# Substitutions in a nanobody against a bacterial carrier domain-containing protein

An exposed isoleucine, on a helix that also bore acidic side chains, marked the binding site on the target, a bacterial carrier domain-containing protein. All structures and binding effects described here were predicted by computation, and none was measured.

Target sequence: MDLEKKMELLSELLELEISDFSPETNLDDLEEWDSLAAISYVVMMDEEFGIVANPDDIKKFKTIQDILDTMN

Starting nanobody: QVQLQESGGGLVQAGGSLRLSCAASERISSFKAMGWYRQAPGKEREFVATILRSGRTIYADSVKGRFTISRDNAKNTVYLQMNSLKPEDTAVYYCAALLRRDGRYSFYWGQGTQVTVSS

Here is the predicted structure of the unmutated complex.
């Protein structure tokens, strides 16, 4: 899956426009990245990538790039 | 709108068990996930357990091995079996459902049911 598609998925998950964030964006600066987004991320990973993720594990992520690196 | 109704809370001694139920107003097979969150006084709401549409289950580390989430699609109901309860499990337990439509993730919440675990 290419970067453009991954960014589109994250835009939908976070309810942000593509222009509102970048791979370098710090997750601590995004109010949209909260515990509910964590479950949405788990659902996205299961449905799009077939990967089992745990909401508690995402607390290690610091930037959007960290999320992108898991979307394989 | 989706409506969720929790039941089964109450007072129980440490080491005891409770089973929570959450009845939904719509078919639960249409939800991406259903699950349980809890909030103790003065604390943030925290994740407890979820069951995905696929049937996969995910638990917070603090409840693994003690709590079991399950569902009955015919009754539109999700359950949380809570065993080996501890005083720190005392909280209001909320049922939540996640729906995705047109690329939007929307959460729906029940009113909550109190669980109190006494020592």
């Amino acid at each position: 899956m290419d970067l453009e598609k991954k960014m589109e998925l994250l835009s939908e998950l976070l309810e942000l426009e593509i222009s509102d964030f970048s791979p370098e964006t710090n997750l601590d600066d995004l109010e949209e990245w909260d515990s509910l987004a964590a479950i949405s991320y788990v659902v996205m990973m299961d449905e799009e990538f077939g990967i089992v993720a745990n909401p508690d594990d995402i607390k290690k992520f610091k930037t959007i790039q960290d999320i992108l690196d898991t979307m394989n | 709108q989706v409506q969720l109704q929790e039941s089964g809370g109450g007072l129980v001694q440490a080491g005891g068990s409770l089973r929570l139920s959450c009845a939904a107003s719509e078919r639960i097979s249409s939800f991406k996930a259903m699950g349980w969150y809890r909030q103790a006084p003065g604390k943030e709401r925290e994740f407890v357990a979820t069951i995905l549409r696929s049937g996969r289950t995910i638990y917070a580390d603090s409840v693994k091995g003690r709590f079991t989430i399950s569902r009955d699609n015919a009754k539109n109901t999700v359950y949380l079996q809570m065993n080996s309860l501890k005083p720190e499990d005392t909280a209001v337990y909320y049922c939540a459902a996640l729906l995705r439509r047109d690329g939007r993730y929307s959460f729906y919440w029940g009113q909550g049911t109190q669980v109190t675990v006494s020592s």

Residues were numbered sequentially along each chain, without an antibody scheme. That isoleucine, target I39, and its neighbours L36 and V43 formed a hydrophobic patch, covered by binder CDR3 residues L98 and F107 and framework residues Y37, F47 and W109. Around it, binder K32 and R53 formed salt bridges with target E47, while binder R56, R100 and R104 paired with target D46, E12 and E15, respectively.

Each step made one substitution in the parent sequence, meaning the best design so far, and was judged against it.

## Step 1: I58V

The CDR2 substitution I58V left predicted affinity about the same and was not kept. Isoleucine had rested against target N54, whereas valine, one carbon smaller, met target P55. Binder R56 also lost its packing against target D46, and the rearrangement brought no net benefit.

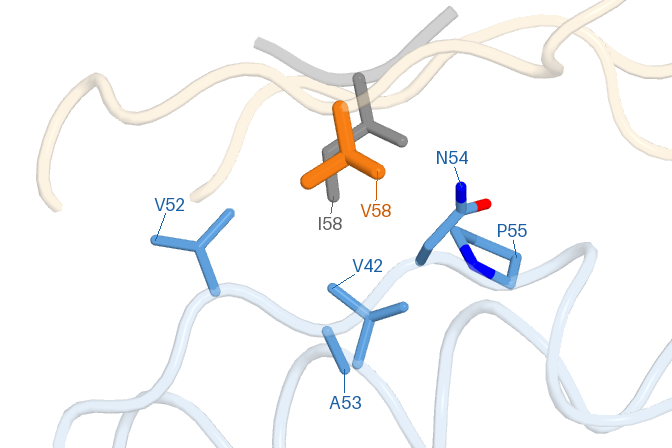
I58V is shown with the old side chain in gray, the new one in orange, and target V42, V52, A53, N54 and P55 in blue. Only one of the repeated predictions is pictured each time, with dashes for its possible hydrogen bonds; the discussion ignores those that don't recur across predictions.

## Step 2: R53K

Predicted affinity held steady with R53K in CDR2, so arginine stayed. Lysine preserved the positive charge but lost the salt bridge to target E47 and found no lasting partner, suggesting that this bridge contributed little.

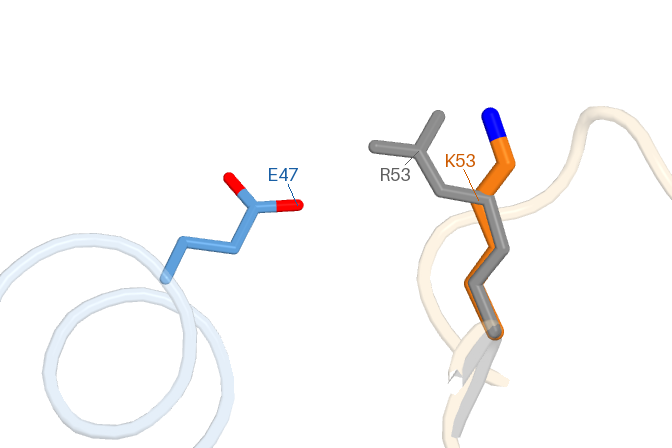
R53K is shown beside target E47.

## Step 3: R104H

In CDR3, R104H made no appreciable difference to predicted affinity and was set aside. The salt bridge to target E15 gave way to simple packing between that glutamate and histidine, which is mostly uncharged at neutral pH.

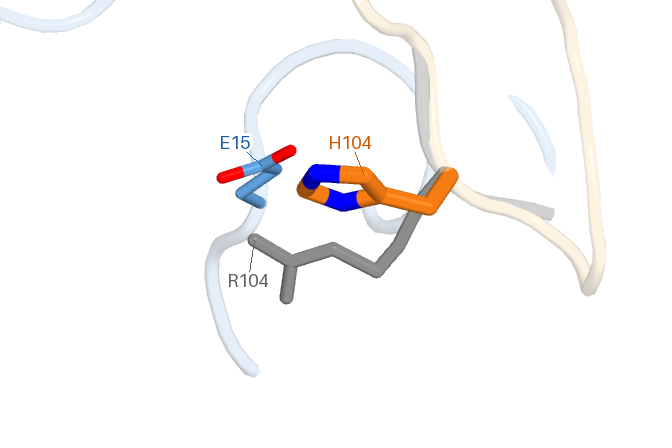
R104H appears with target E15.

## Step 4: R104K

R104K also left predicted affinity level, and the parent sequence stood. Lysine only grazed target E15, where arginine had formed a salt bridge. Together with the histidine result, this implied that the ion pair was dispensable.

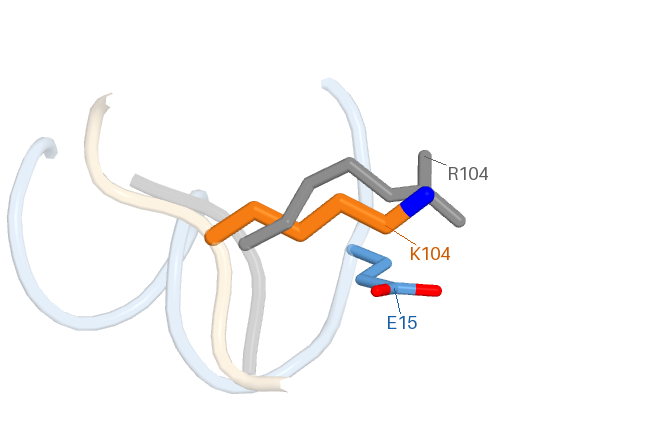
Target E15 is drawn next to R104K.

## Step 5: A33L

Predicted affinity fell sharply with A33L in CDR1, and the substitution was rejected. Alanine had made only glancing contact with target V43. With leucine, the nanobody could not be placed reliably on the target, so no new contacts could be read. A plausible inference was that the branched side chain did not fit the space beside the helix.

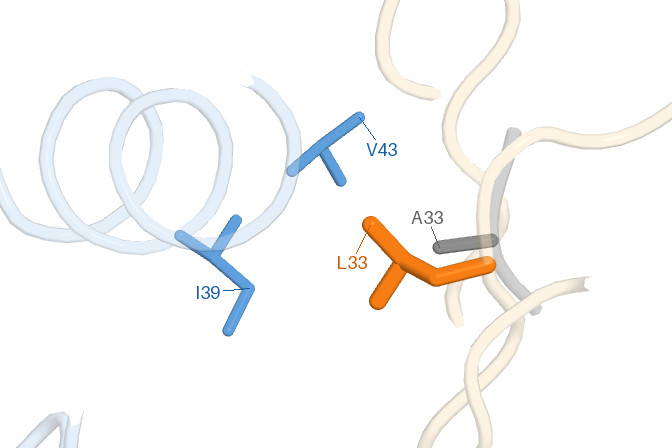
A33L is shown with target I39 and V43.

## Step 6: R53I

R53I had little effect on predicted affinity and was not adopted. Isoleucine made no persistent target contact, and the salt bridge from position 53 to target E47 disappeared. Binder R100 gained a bridge to that glutamate, which may have compensated, although R53K had already suggested that there was little to replace.

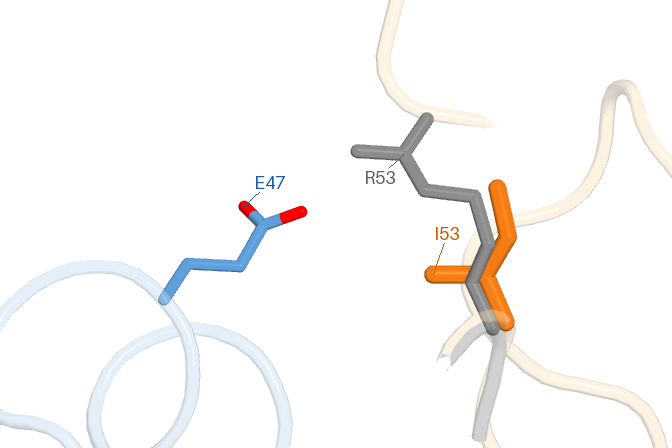
R53I is drawn alongside target E47.

## Step 7: R56N

With R56N in CDR2, predicted affinity rose, and the variant became the parent sequence. Arginine had lain against target D46 and V52 and formed a salt bridge with the aspartate; asparagine kept only the V52 contact. Lost contacts alone did not explain the gain. Possibly the cost of ordering and desolvating a long, charged side chain had exceeded what the bridge returned.

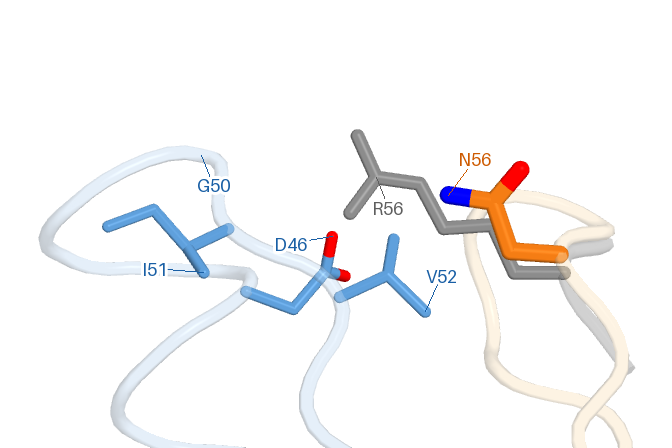
R56N appears with target D46, G50, I51 and V52.

## Step 8: G103Y

The CDR3 substitution G103Y produced no clear shift in predicted affinity and was dropped. Tyrosine leaned on target E12, which glycine had only brushed. An aromatic ring against a charged side chain probably offered little hydrophobic benefit.

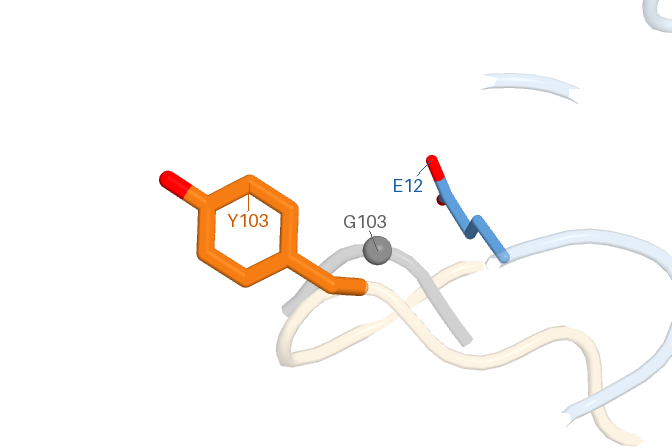
G103Y is shown near target E12.

## Step 9: I58G

Predicted affinity fell with I58G, so isoleucine was retained. In this parent sequence it had contacted target V52 and N54, whereas glycine scarcely reached N54. New contacts from binder T50 to target I39 and from binder Y105 to target E12 did not make up the difference. Removing the side chain probably left a gap and may have loosened the CDR2 backbone.

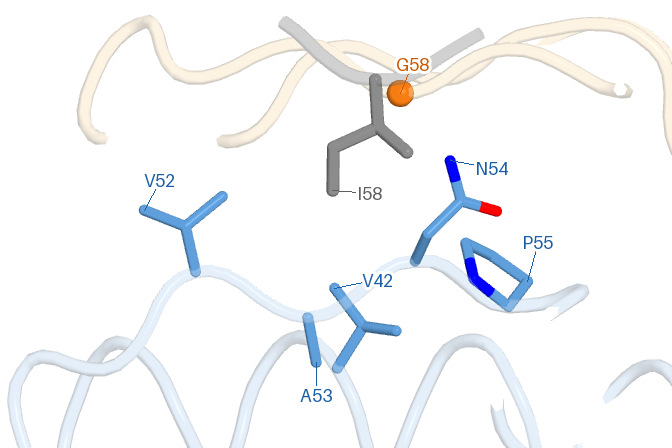
I58G is drawn with target V42 and the stretch from V52 to P55.

## Step 10: R100V

R100V in CDR3 left predicted affinity essentially unchanged and was not carried forward. Arginine had formed salt bridges with target E12 and E48, while valine had no stable contact. Binder L98 gained a contact with target S40, so either the bridges were worth little or adjusted packing offset their loss.

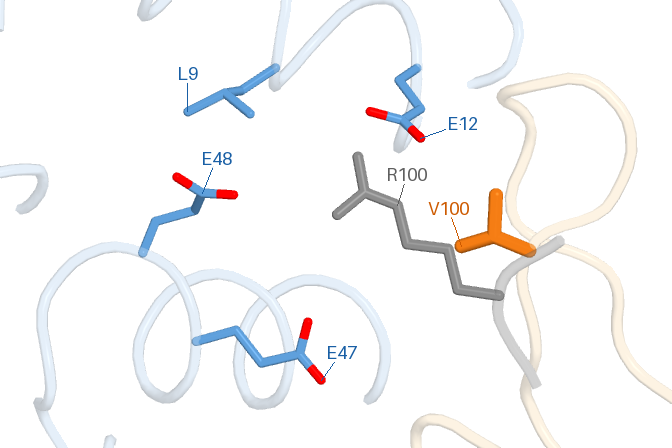
R100V appears among target L9, E12, E47 and E48.

## Step 11: I58H

I58H brought a fall in predicted affinity and was discarded. Histidine lay against target V42 and P55 instead of V52 and N54, and binder N56 lost its own contact with target V52. The polar, flat ring seemed to suit this target loop less well than an aliphatic side chain.

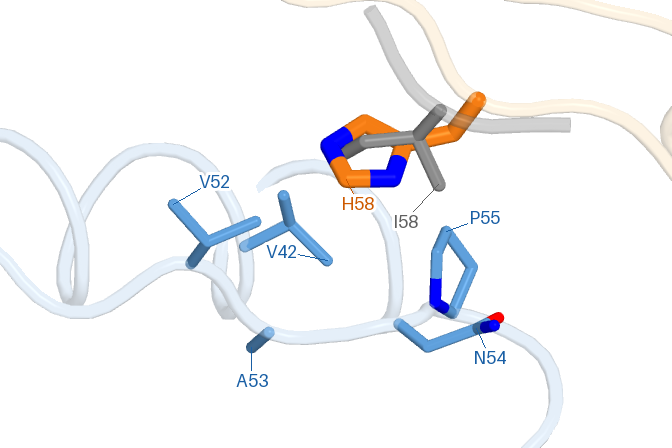
I58H is shown with target V42, V52, A53, N54 and P55.

## Step 12: I58V

When I58V was made in the parent sequence carrying R56N, predicted affinity rose, and the substitution was kept. Valine retained the contact with target N54 but gave up target V52. Binder T50 replaced F47 against target I39, and binder W109 lost its contact with target L36.

These exchanges gave no obvious reason for the gain. The same substitution had been neutral beside binder R56, however, so its value appeared to depend on that neighbour, perhaps because the two shorter side chains together let CDR2 settle differently.

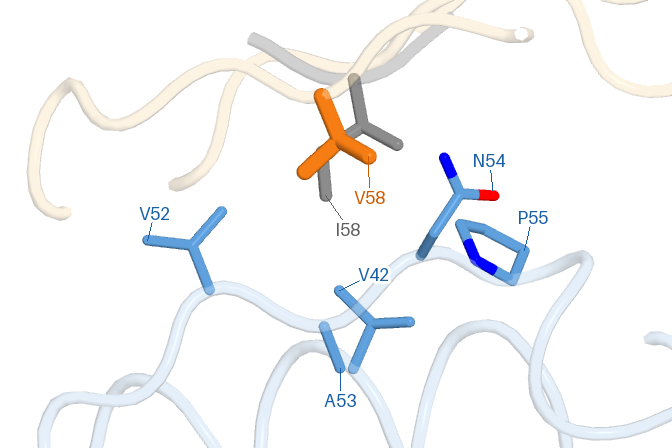
I58V is drawn beside target V42 and residues V52 to P55.

## Step 13: K32N

Predicted affinity rose with K32N in CDR1, which joined R56N+I58V in the parent sequence. Like lysine, asparagine sat against target V43 and E47, but a hydrogen bond to E47 replaced the salt bridge. Binder R100 gained bridges to target E47 and E48 and lay against the latter, while binder R104 lost its bridge to target E15. A compact, neutral donor may have satisfied the glutamate while leaving it accessible to R100.

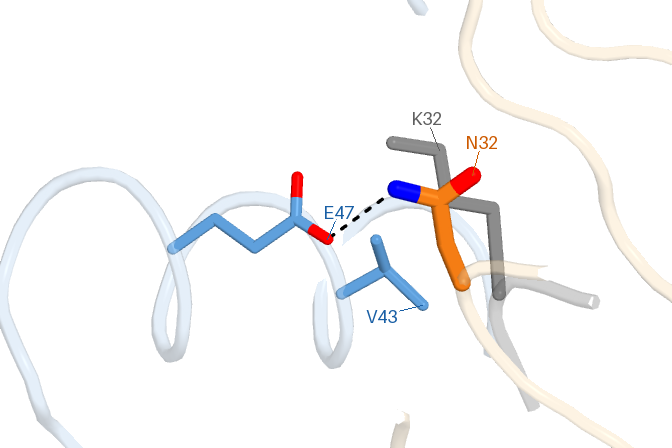
K32N appears with target V43 and E47.

## Step 14: S106Y

S106Y in CDR3 was neutral for predicted affinity, and serine remained. Neither residue engaged the target consistently, so the added ring apparently had nothing to bind.

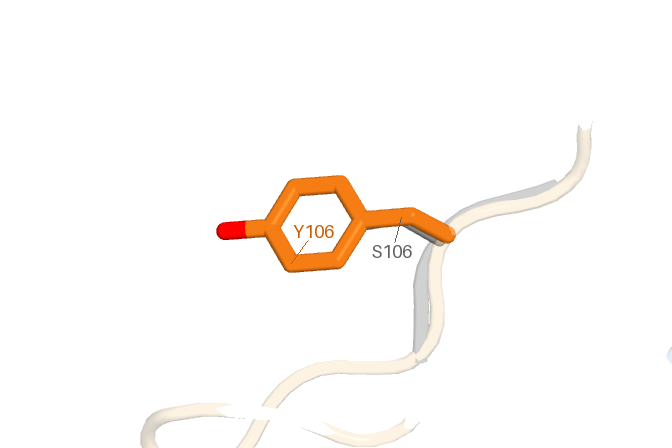
S106Y is shown with no target residue close enough to be drawn.

## Step 15: Y59L

Predicted affinity stayed about level after Y59L in CDR2, which was not retained. Both residues formed a backbone hydrogen bond to target N54. An interaction made through the main chain can survive a change of side chain, which probably accounted for the tolerance.

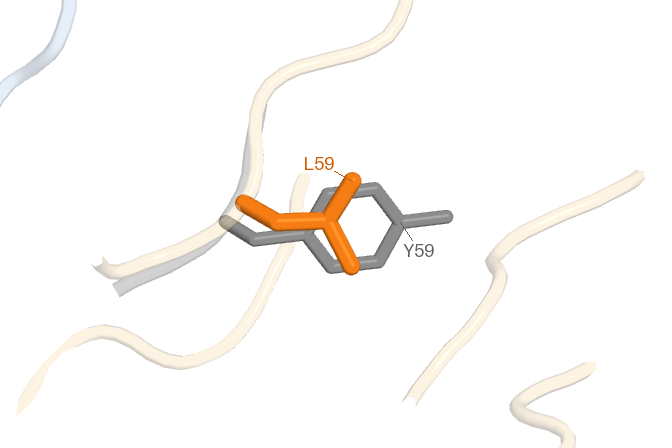
Y59L appears without target residues, none being near enough to draw.

## Step 16: S54T

The CDR2 substitution S54T hardly moved predicted affinity and was passed over. Serine had formed a hydrogen bond to target D46, which threonine only skimmed, and binder R100 gained a contact with target V43. The hydrogen bond was either minor or balanced by that new packing.

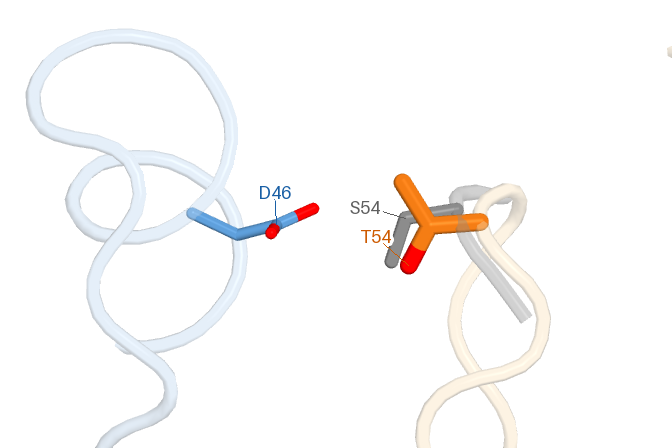
S54T is drawn next to target D46.

## Step 17: A33Y

With A33Y, predicted affinity fell, and alanine was kept. Tyrosine pressed against target I39 and V43, where alanine had only brushed V43. Binder Y37 replaced T50 against target I39, and binder R100 reached target V43.

More contact therefore did not mean higher predicted affinity. As with leucine, extra bulk probably disturbed the fit against the helix. Size could not be the whole explanation, since the smaller leucine had caused the steeper fall, albeit in an earlier parent sequence.

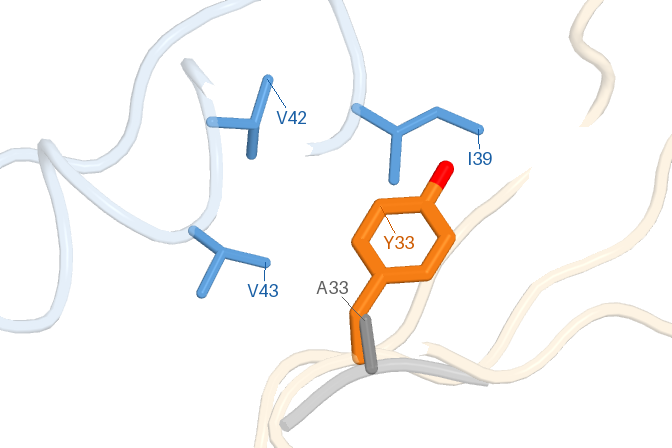
A33Y is shown with target I39, V42 and V43.

## Step 18: R100I

R100I left predicted affinity much as it was, and the parent sequence did not change. Salt bridges to target E12, E47 and E48 gave way to a marginal contact with target V43. Binder N32 lost its contact with target V43, and binder F47 replaced L98 against target I39. The contacts did not explain why so much could be lost without penalty, but the result agreed with R100V.

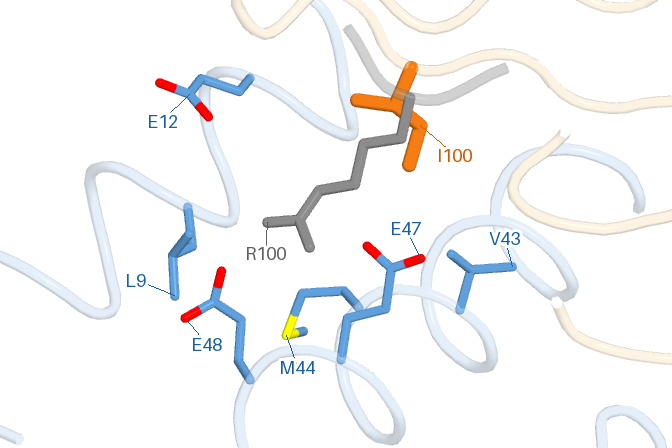
R100I appears among target L9, E12, V43, M44, E47 and E48.

## Step 19: Y59H

No real change in predicted affinity followed Y59H, so tyrosine stayed. Histidine, like leucine, preserved the backbone hydrogen bond to target N54. Binder D61 came close to the similarly charged target D57, with no evident net cost.

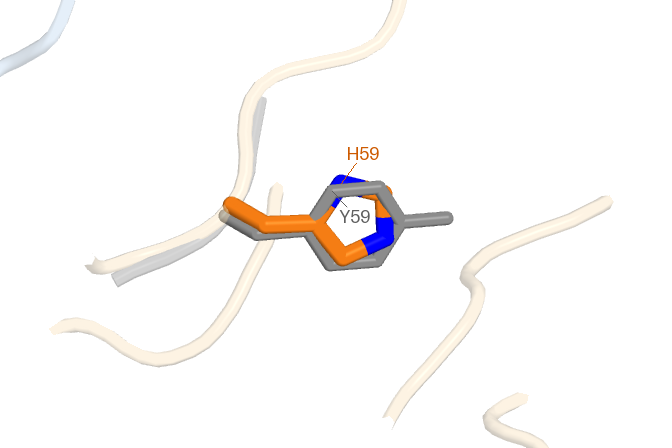
Y59H is shown with no target residue within drawing range.

## The design carrying K32N+R56N+I58V

The best design was K32N+R56N+I58V. Its predicted affinity was far above that of the starting nanobody, and its interface was modelled with confidence.

Final nanobody: QVQLQESGGGLVQAGGSLRLSCAASERISSFNAMGWYRQAPGKEREFVATILRSGNTVYADSVKGRFTISRDNAKNTVYLQMNSLKPEDTAVYYCAALLRRDGRYSFYWGQGTQVTVSS

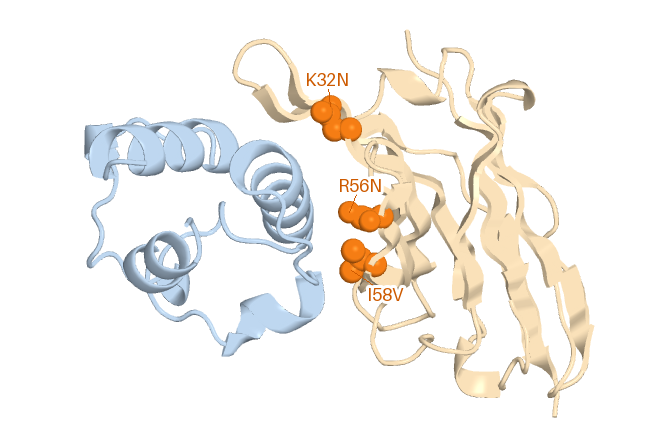
The whole final complex is shown with the target in pale blue, the binder in pale orange, and the side chains of K32N+R56N+I58V as orange spheres.

## What the predictions favored against this target

The favored design kept hydrophobic and aromatic side chains over the target's helical patch. Binder L98 covered target I39 and V43, binder F107 covered target L36 and I39, and binder Y105 spanned target E12, L13, S40 and V43. Binder T50, W109 and F47 met target I39, L36 and P55, respectively, and binder L52 lay against target V42 and D46. These positions were never substituted, so their importance was inferred from contacts alone. The closeness of binder D61 to the like-charged target D56 also went untested.

Around that patch, the predictions favored compact side chains on the binder: a neutral hydrogen-bonding asparagine at 32 facing target E47, asparagine at 56 against target V52 and, once that was present, valine at 58 against target N54. Binder position 59 bonded through its backbone and tolerated different side chains. Although the target was acidic, the salt bridges from binder positions 53, 100 and 104 were individually dispensable, and added tyrosines at 103 or 106 brought no benefit. The predictions favored keeping binder position 33 small, avoiding leucine or tyrosine there, and avoiding glycine or histidine at 58.